Scientist: The target is the phosphocarrier protein from Eubacteriales.

Its sequence is: MVREKVTIISKEGLHARPADTLIRLANQYASKIEIVCGEDKTINAKSILHVLGAGINCGAEVEVVCEGEDEQEASKRIVQAIKEGLDE

The starting nanobody, numbered sequentially along the chain, is: QLQLVESGGGLVQPGGSLRLSCEASGFTFRYSFEGWYRQAPGKQRELVAYINDAGLTDYADSVKGRFTISRDNAKNTVYLQMNSLRPEDTAIYYCAKYLLSRGGPDTPYWGKGTPVTVSS

Modelled complex:
Amino acid sequence: MVREKVTIISKEGLHARPADTLIRLANQYASKIEIVCGEDKTINAKSILHVLGAGINCGAEVEVVCEGEDEQEASKRIVQAIKEGLDE
Amino acid sequence: QLQLVESGGGLVQPGGSLRLSCEASGFTFRYSFEGWYRQAPGKQRELVAYINDAGLTDYADSVKGRFTISRDNAKNTVYLQMNSLRPEDTAIYYCAKYLLSRGGPDTPYWGKGTPVTVSS
Repeated sequence: MVREKVTIISKEGLHARPADTLIRLANQYASKIEIVCGEDKTINAKSILHVLGAGINCGAEVEVVCEGEDEQEASKRIVQAIKEGLDE
Repeated sequence: QLQLVESGGGLVQPGGSLRLSCEASGFTFRYSFEGWYRQAPGKQRELVAYINDAGLTDYADSVKGRFTISRDNAKNTVYLQMNSLRPEDTAIYYCAKYLLSRGGPDTPYWGKGTPVTVSS
């Protein structure tokens, strides 16, 4: 299990375009990939419905949690994509 | 100029099926994703099915195994096959299209909706 904190810098948060970019990338990995927001909210990063429904805004600090065969690779790539603004 | 037109709604008995269509004009499906939303009386509009240009799909838990989204890029049309319909599926169904091009709008384009009633 790999856990990394990262700040959402996408201007409108994890809305349509950043959310689609995130789920496309997450679905390339076999690992379970979750976004943890605050203490009680865990979101499946492979599900557009979960990501859009979460209401994650620009400036939010989240934790990317990867668990599986490719967890290190998945964590590194997902965290970097978020830092780059998810194609925004 | 950019328009989404839903069709295929109607009255159907529980256990029945309907196929909704959403025809788009004024843009292509490349670099977009489409969703079917529904809004029951007194409830918020909810996303029930999603598809993008890479062919990734997702569904609300309440419709998994019963609904299937698909798209035909040649016809600029997205479909929602709804099987094993239940009274709780009664809603106005809306097609939404998100443009993924840089500089595109931050909100989806919406159709006008097609009503679906599931009742004995």

Colleague: Every structure and effect on binding here is a computed best guess, not a measurement.

Scientist: Does N52Q, in the binder's CDR2, strengthen its hold on the target?

Colleague: No, predicted binding gets weaker. N52 hydrogen-bonds to target D20. Glutamine carries the same amide one carbon further out, which may fit less well, but this candidate has no reliable pose to inspect. The start remains the working design.

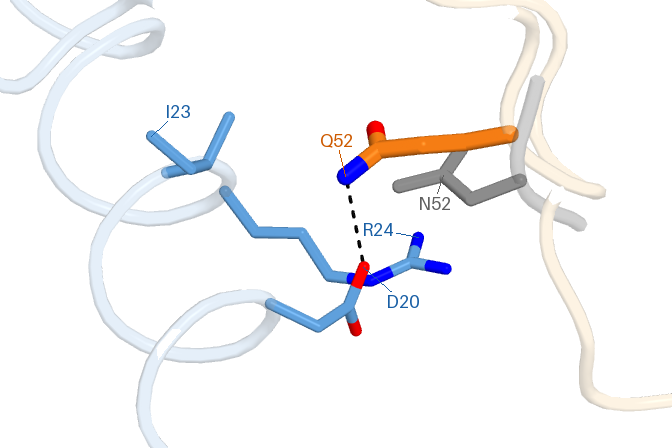
N52Q, with the old side chain in gray, the new one in orange, and target D20, I23 and R24 in blue. Throughout, dashed lines are the polar contacts of just the one model drawn; a bond that most other predictions lack is treated as absent in the text.

Scientist: Would you expect Y98K with R102K, both in CDR3, to destabilise the complex?

Colleague: No, predicted stability stays about the same. Y98 rests against target A16, which lysine only grazes, and binder F33 loses contact with target A16 and D20. However, K102 preserves the salt bridge that R102 makes to target D87. Neither swap is kept.

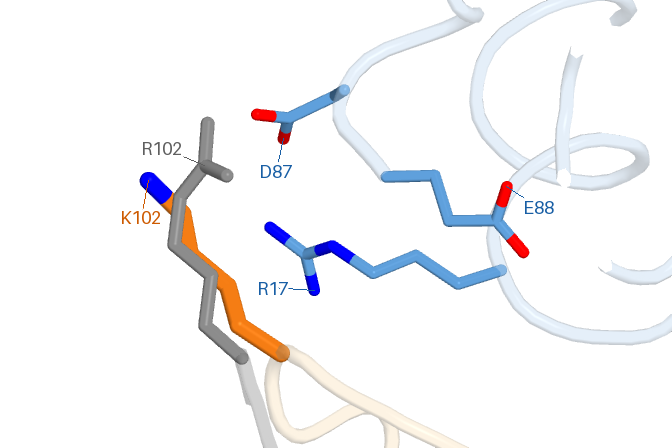
R102K beside target R17, D87 and E88.

Scientist: How do R30S in CDR1 and P108E in CDR3 alter recognition of the target?

Colleague: Predicted recognition is essentially unchanged. Neither position touches the target steadily, before or after. Binder L100 loses its contact with target D20 at no apparent cost, and the working design stands.

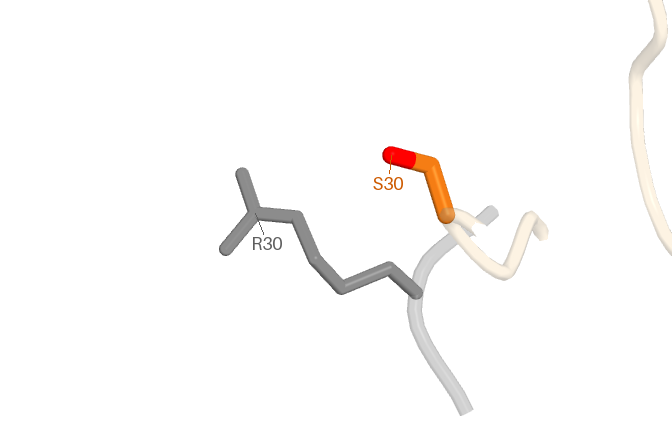
R30S, with no target residue near enough to draw.

Scientist: Tell me plainly whether S101I with D106H, in CDR3, helps or harms binding.

Colleague: Neither, really, in the prediction. Histidine lies against target E12 and removes the aspartate's like charge. Meanwhile, S101's backbone hydrogen bond to target R17 gives way to a faint touch from isoleucine. A gain and a loss may cancel, and neither swap carries forward.

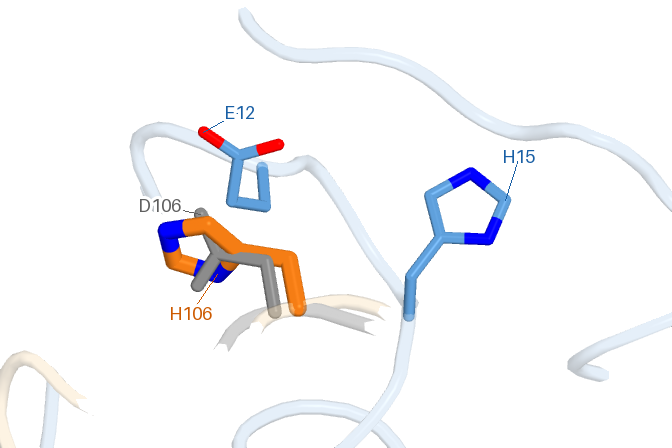
D106H beside target E12 and H15.

Scientist: Would ordering F33W in CDR1 with L100F in CDR3 give me a better binder?

Colleague: Yes, a better one is predicted. F33 touches target A16 and D20, whereas the larger tryptophan spans A16, I48 and L52. F100 gives up leucine's backbone hydrogen bond to target R17 but covers A16 as well as R17 and D20. Binder S32 gains a backbone hydrogen bond to target R24, while binder N52 loses its bond to D20. The bigger side chains probably bury more nonpolar surface, though neither earns the credit alone. Both join the working design.

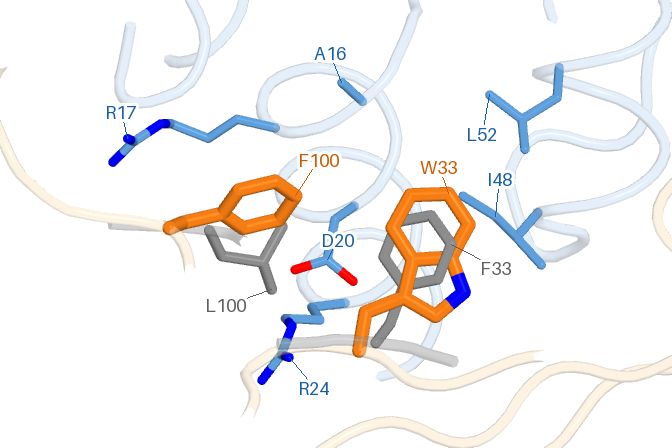
F33W and L100F among target A16, R17, D20, R24, I48 and L52.

Scientist: After F100Q and R102E in CDR3, does the binder bind more or less avidly?

Colleague: Less avidly, the prediction suggests. The ring lying across target A16, R17 and D20 becomes a polar side chain that just brushes R17. R102 only skims R17 in the working design, and glutamate makes no lasting contact. Losing the ring seems the likelier cost, but the swaps aren't separated. Both are dropped.

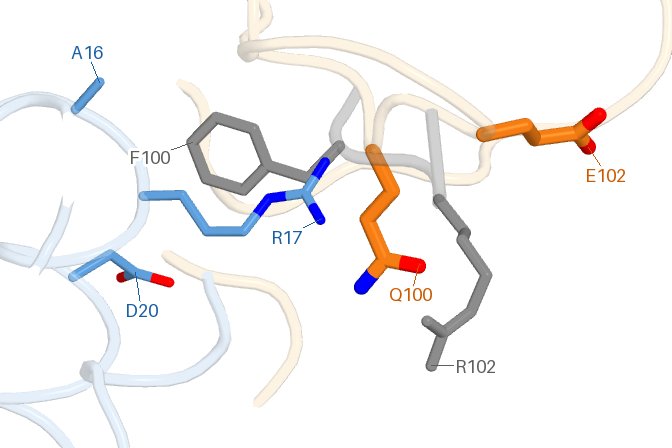
F100Q and R102E near target A16, R17 and D20.

Scientist: Does D53G with L56F, in CDR2, tighten the binder's grip?

Colleague: No, predicted binding gets far weaker, with no dependable pose. In the working design, which stays, D53 forms a salt bridge with target R24 and L56 leans on target N27. Glycine cannot make that bridge and may loosen the loop, while phenylalanine may crowd the target helix. Either could be responsible.

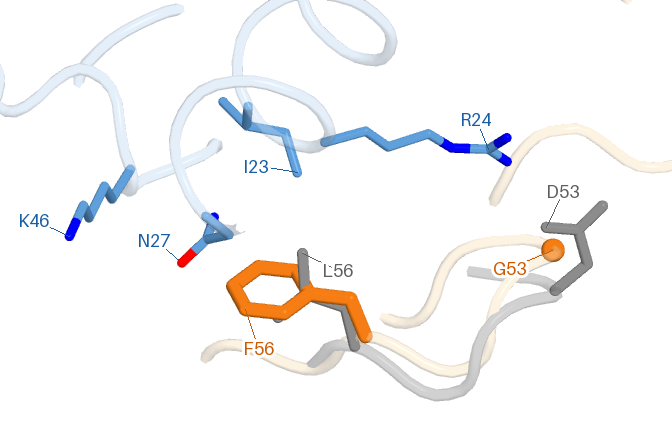
D53G and L56F near target I23, R24, N27 and K46.

Scientist: Would you expect Y59P in CDR2 with F100Y in CDR3 to destabilise the complex?

Colleague: Yes, it is predicted to be greatly destabilised, so both are set aside. Y59 hardly reaches target L49, but proline could distort the backbone beside binder D58, which hydrogen-bonds to the target. Tyrosine adds a hydroxyl where F100 meets target A16, R17 and D20, perhaps without room for it. The pose is too uncertain to check either idea.

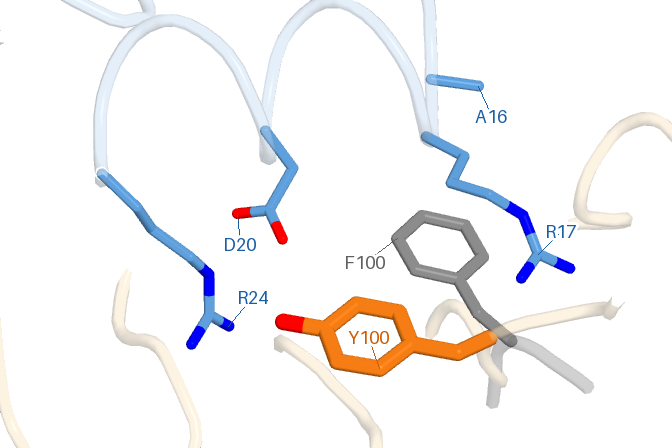
F100Y laid onto the earlier design's pose, with target A16, R17, D20 and R24.

Scientist: How do D58F in CDR2 and D106N in CDR3 change recognition?

Colleague: Predicted recognition worsens sharply, and the binder finds no convincing placement. D58 hydrogen-bonds to target S47 and the backbone of I48 and L49, which a phenylalanine side chain cannot do. D106, though near target E12, now forms a salt bridge with target R17, and asparagine lacks the charge for that. Both losses could matter, and both aspartates stay.

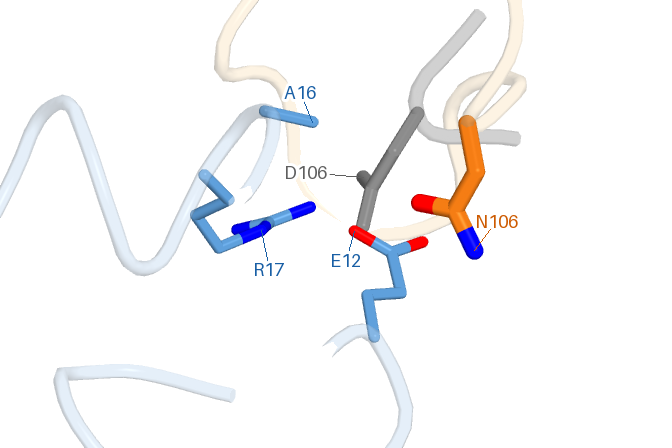
D106N laid onto the earlier design's pose, with target E12, A16 and R17.

Scientist: Put plainly, does N52T in CDR2 help or harm?

Colleague: It harms predicted binding badly, leaving no trustworthy pose. N52 now rests against target R24, and its bond to target D20 is already gone, so that bond can't explain this. Since both the longer glutamine and the branched threonine do worse, I infer that asparagine's shape suits this spot. It stays.

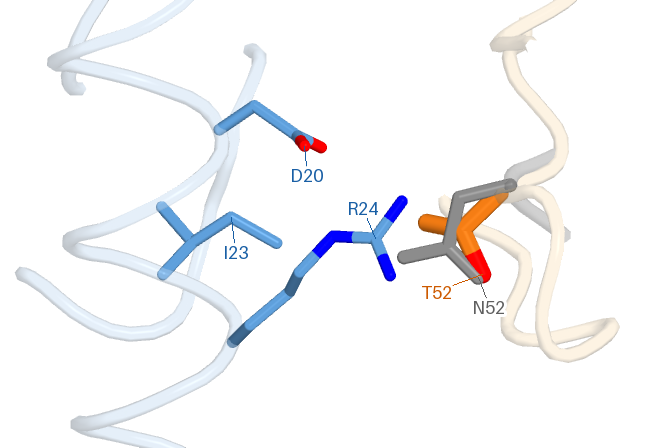
N52T laid onto the earlier design's pose, with target D20, I23 and R24.

Scientist: Would ordering D106R alone, in CDR3, give me a better binder than I have now?

Colleague: No, a worse one is predicted. Arginine touches target E12, and binder L56 picks up target I23, but the salt bridge to target R17 disappears. Pairing with R17 apparently matters more than avoiding E12's negative charge, so D106 remains.

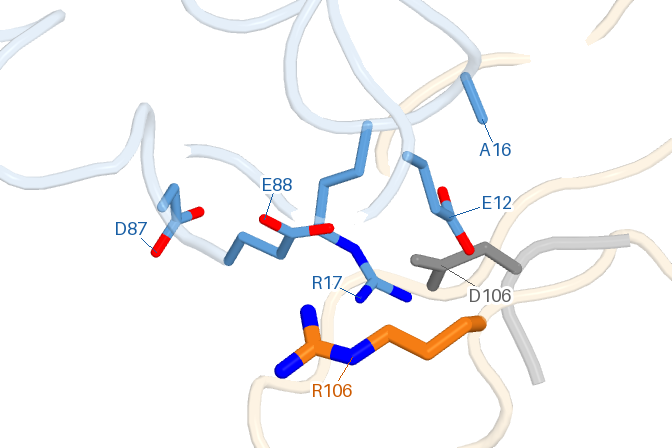
D106R with target E12, A16, R17, D87 and E88.

Scientist: After D58S in CDR2, is binding more or less avid?

Colleague: Far less avid, by the prediction, and no pose is credible. Aspartate suits the start of a helix, where target I48 and L49 offer backbone amides next to S47. Serine can hydrogen-bond too, but probably lacks the reach and charge needed. This single swap shows that D58 matters in its own right, and it is retained.

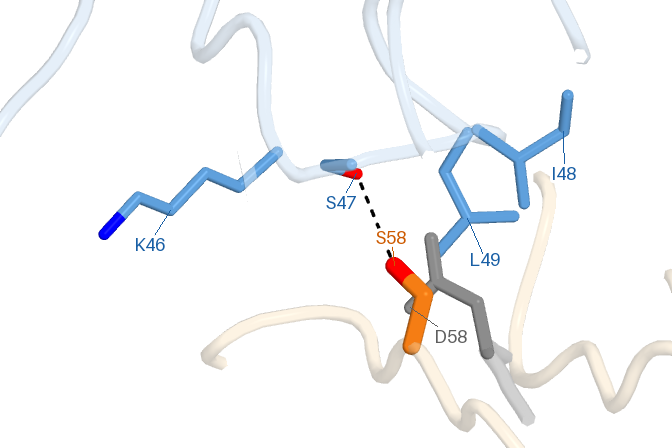
D58S beside target K46, S47, I48 and L49.

Scientist: Does S101D with D106H, in CDR3, strengthen the hold?

Colleague: No, modelled binding weakens, and neither is adopted. Position 101 trades its backbone hydrogen bond to target R17 for a slight touch. H106 loses the R17 salt bridge and merely grazes target E12, A16 and R17. The earlier candidate containing D106H has no such bridge to lose, which may explain the difference, although its partner swap also differs.

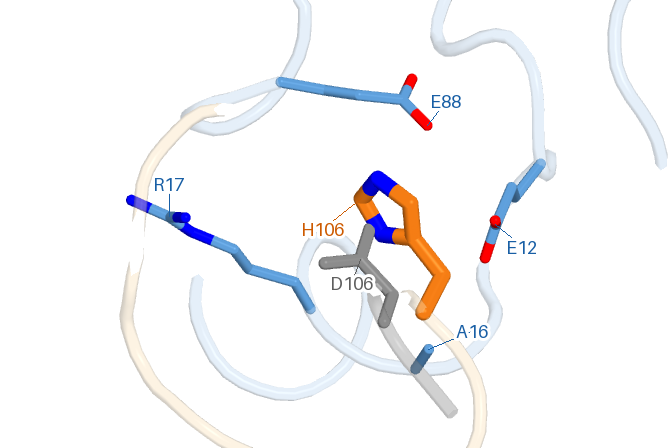
D106H with target E12, A16, R17 and E88.

Scientist: Would you expect Y31R with S32N, in CDR1, to destabilise the complex?

Colleague: No, it is predicted to be stabilised. Y31 has no steady contact, whereas arginine forms salt bridges with target D20 and D87 and a hydrogen bond to T21. These plausibly outweigh its lying against the like-charged target R24. N32 only brushes R24, where S32 has a backbone hydrogen bond, and binder D106 is no longer close to target E12's charge. The contacts point to arginine, but the swaps are judged together, and both enter the working design.

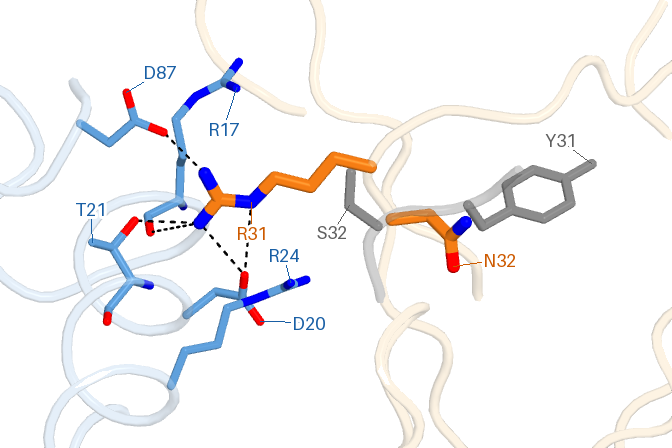
Y31R and S32N, with the old binder laid onto the new pose, near target R17, D20, T21, R24 and D87.

Scientist: How does Y50F, in CDR2, alter recognition?

Colleague: Predicted recognition worsens. The ring still sits against target I23 and I48, but without the hydroxyl it cannot hydrogen-bond to target D20. Binder W33 gains a bond to D20 and regains contact with target A16 and I48, apparently without making up the loss. Y50 stays.

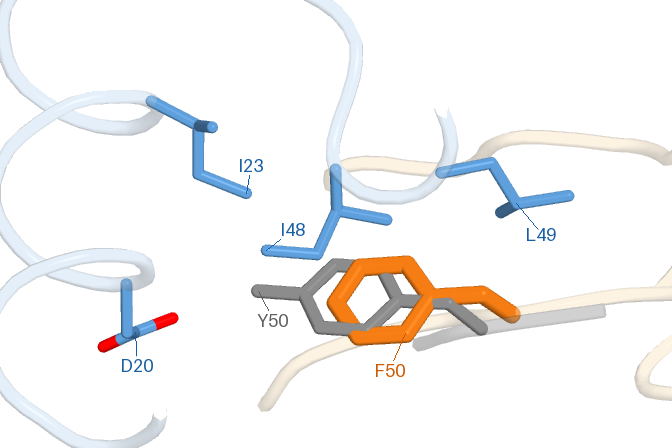
Y50F beside target D20, I23, I48 and L49.

Scientist: Tell me plainly whether P108E alone, in CDR3, helps or harms.

Colleague: It helps predicted binding and joins the working design. Neither proline nor glutamate steadily touches the target, so the contacts don't explain the gain. Paired with R30S in the starting design, the same swap makes little difference, so its benefit may depend on the surrounding sequence.

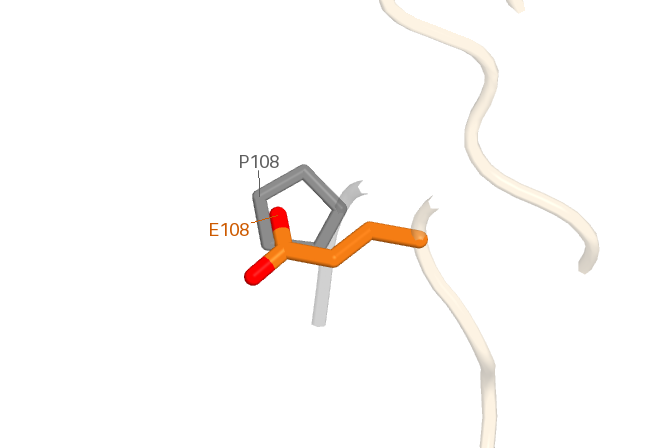
P108E, with no target residue near enough to draw.

Scientist: Which design comes out best overall?

Colleague: The one carrying Y31R, S32N, F33W, L100F and P108E. It is predicted to be far better than the start, with moderate confidence in its interface.

Its sequence is: QLQLVESGGGLVQPGGSLRLSCEASGFTFRRNWEGWYRQAPGKQRELVAYINDAGLTDYADSVKGRFTISRDNAKNTVYLQMNSLRPEDTAIYYCAKYLFSRGGPDTEYWGKGTPVTVSS

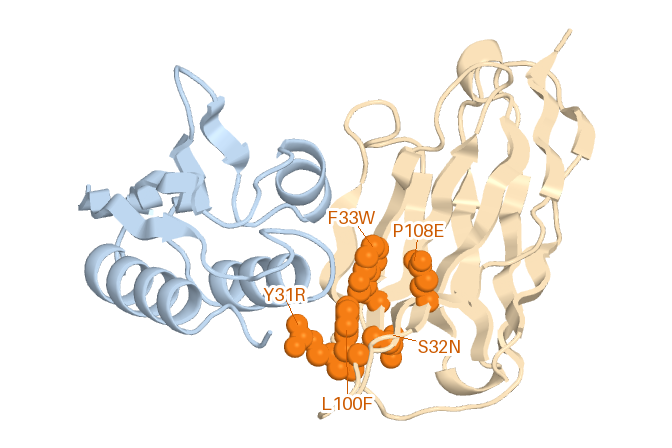
The whole final complex, with the target in pale blue, the binder in pale orange and side chains that differ from the start as orange spheres.

Scientist: What does this target want from a binder?

Colleague: The predictions favor hydrophobic cover combined with well-placed polar groups. On the binder, the large aromatics W33 and F100 cover target L52, A16, R17 and D20, while leucines at 47 and 56 meet target L49, I23 and N27. Position 50 wants tyrosine, with its ring against target I23 and I48 and its hydroxyl bonded to D20.

They also favor arginine at binder position 31, facing target D20 and D87, and aspartates at 53 and 106, facing target R24 and R17 respectively. Binder N32 and S101 add backbone hydrogen bonds to those two arginines in the final model. Aspartate at 58 anchors target S47 through L49, and glutamate at 108 is preferred for unclear reasons.

On the binder, they argue against shrinking D58, lengthening or branching N52, removing Y50's hydroxyl and reversing D106's charge. Replacing F100 or D53, or putting proline at 59, also looks risky, though that evidence comes only from paired swaps.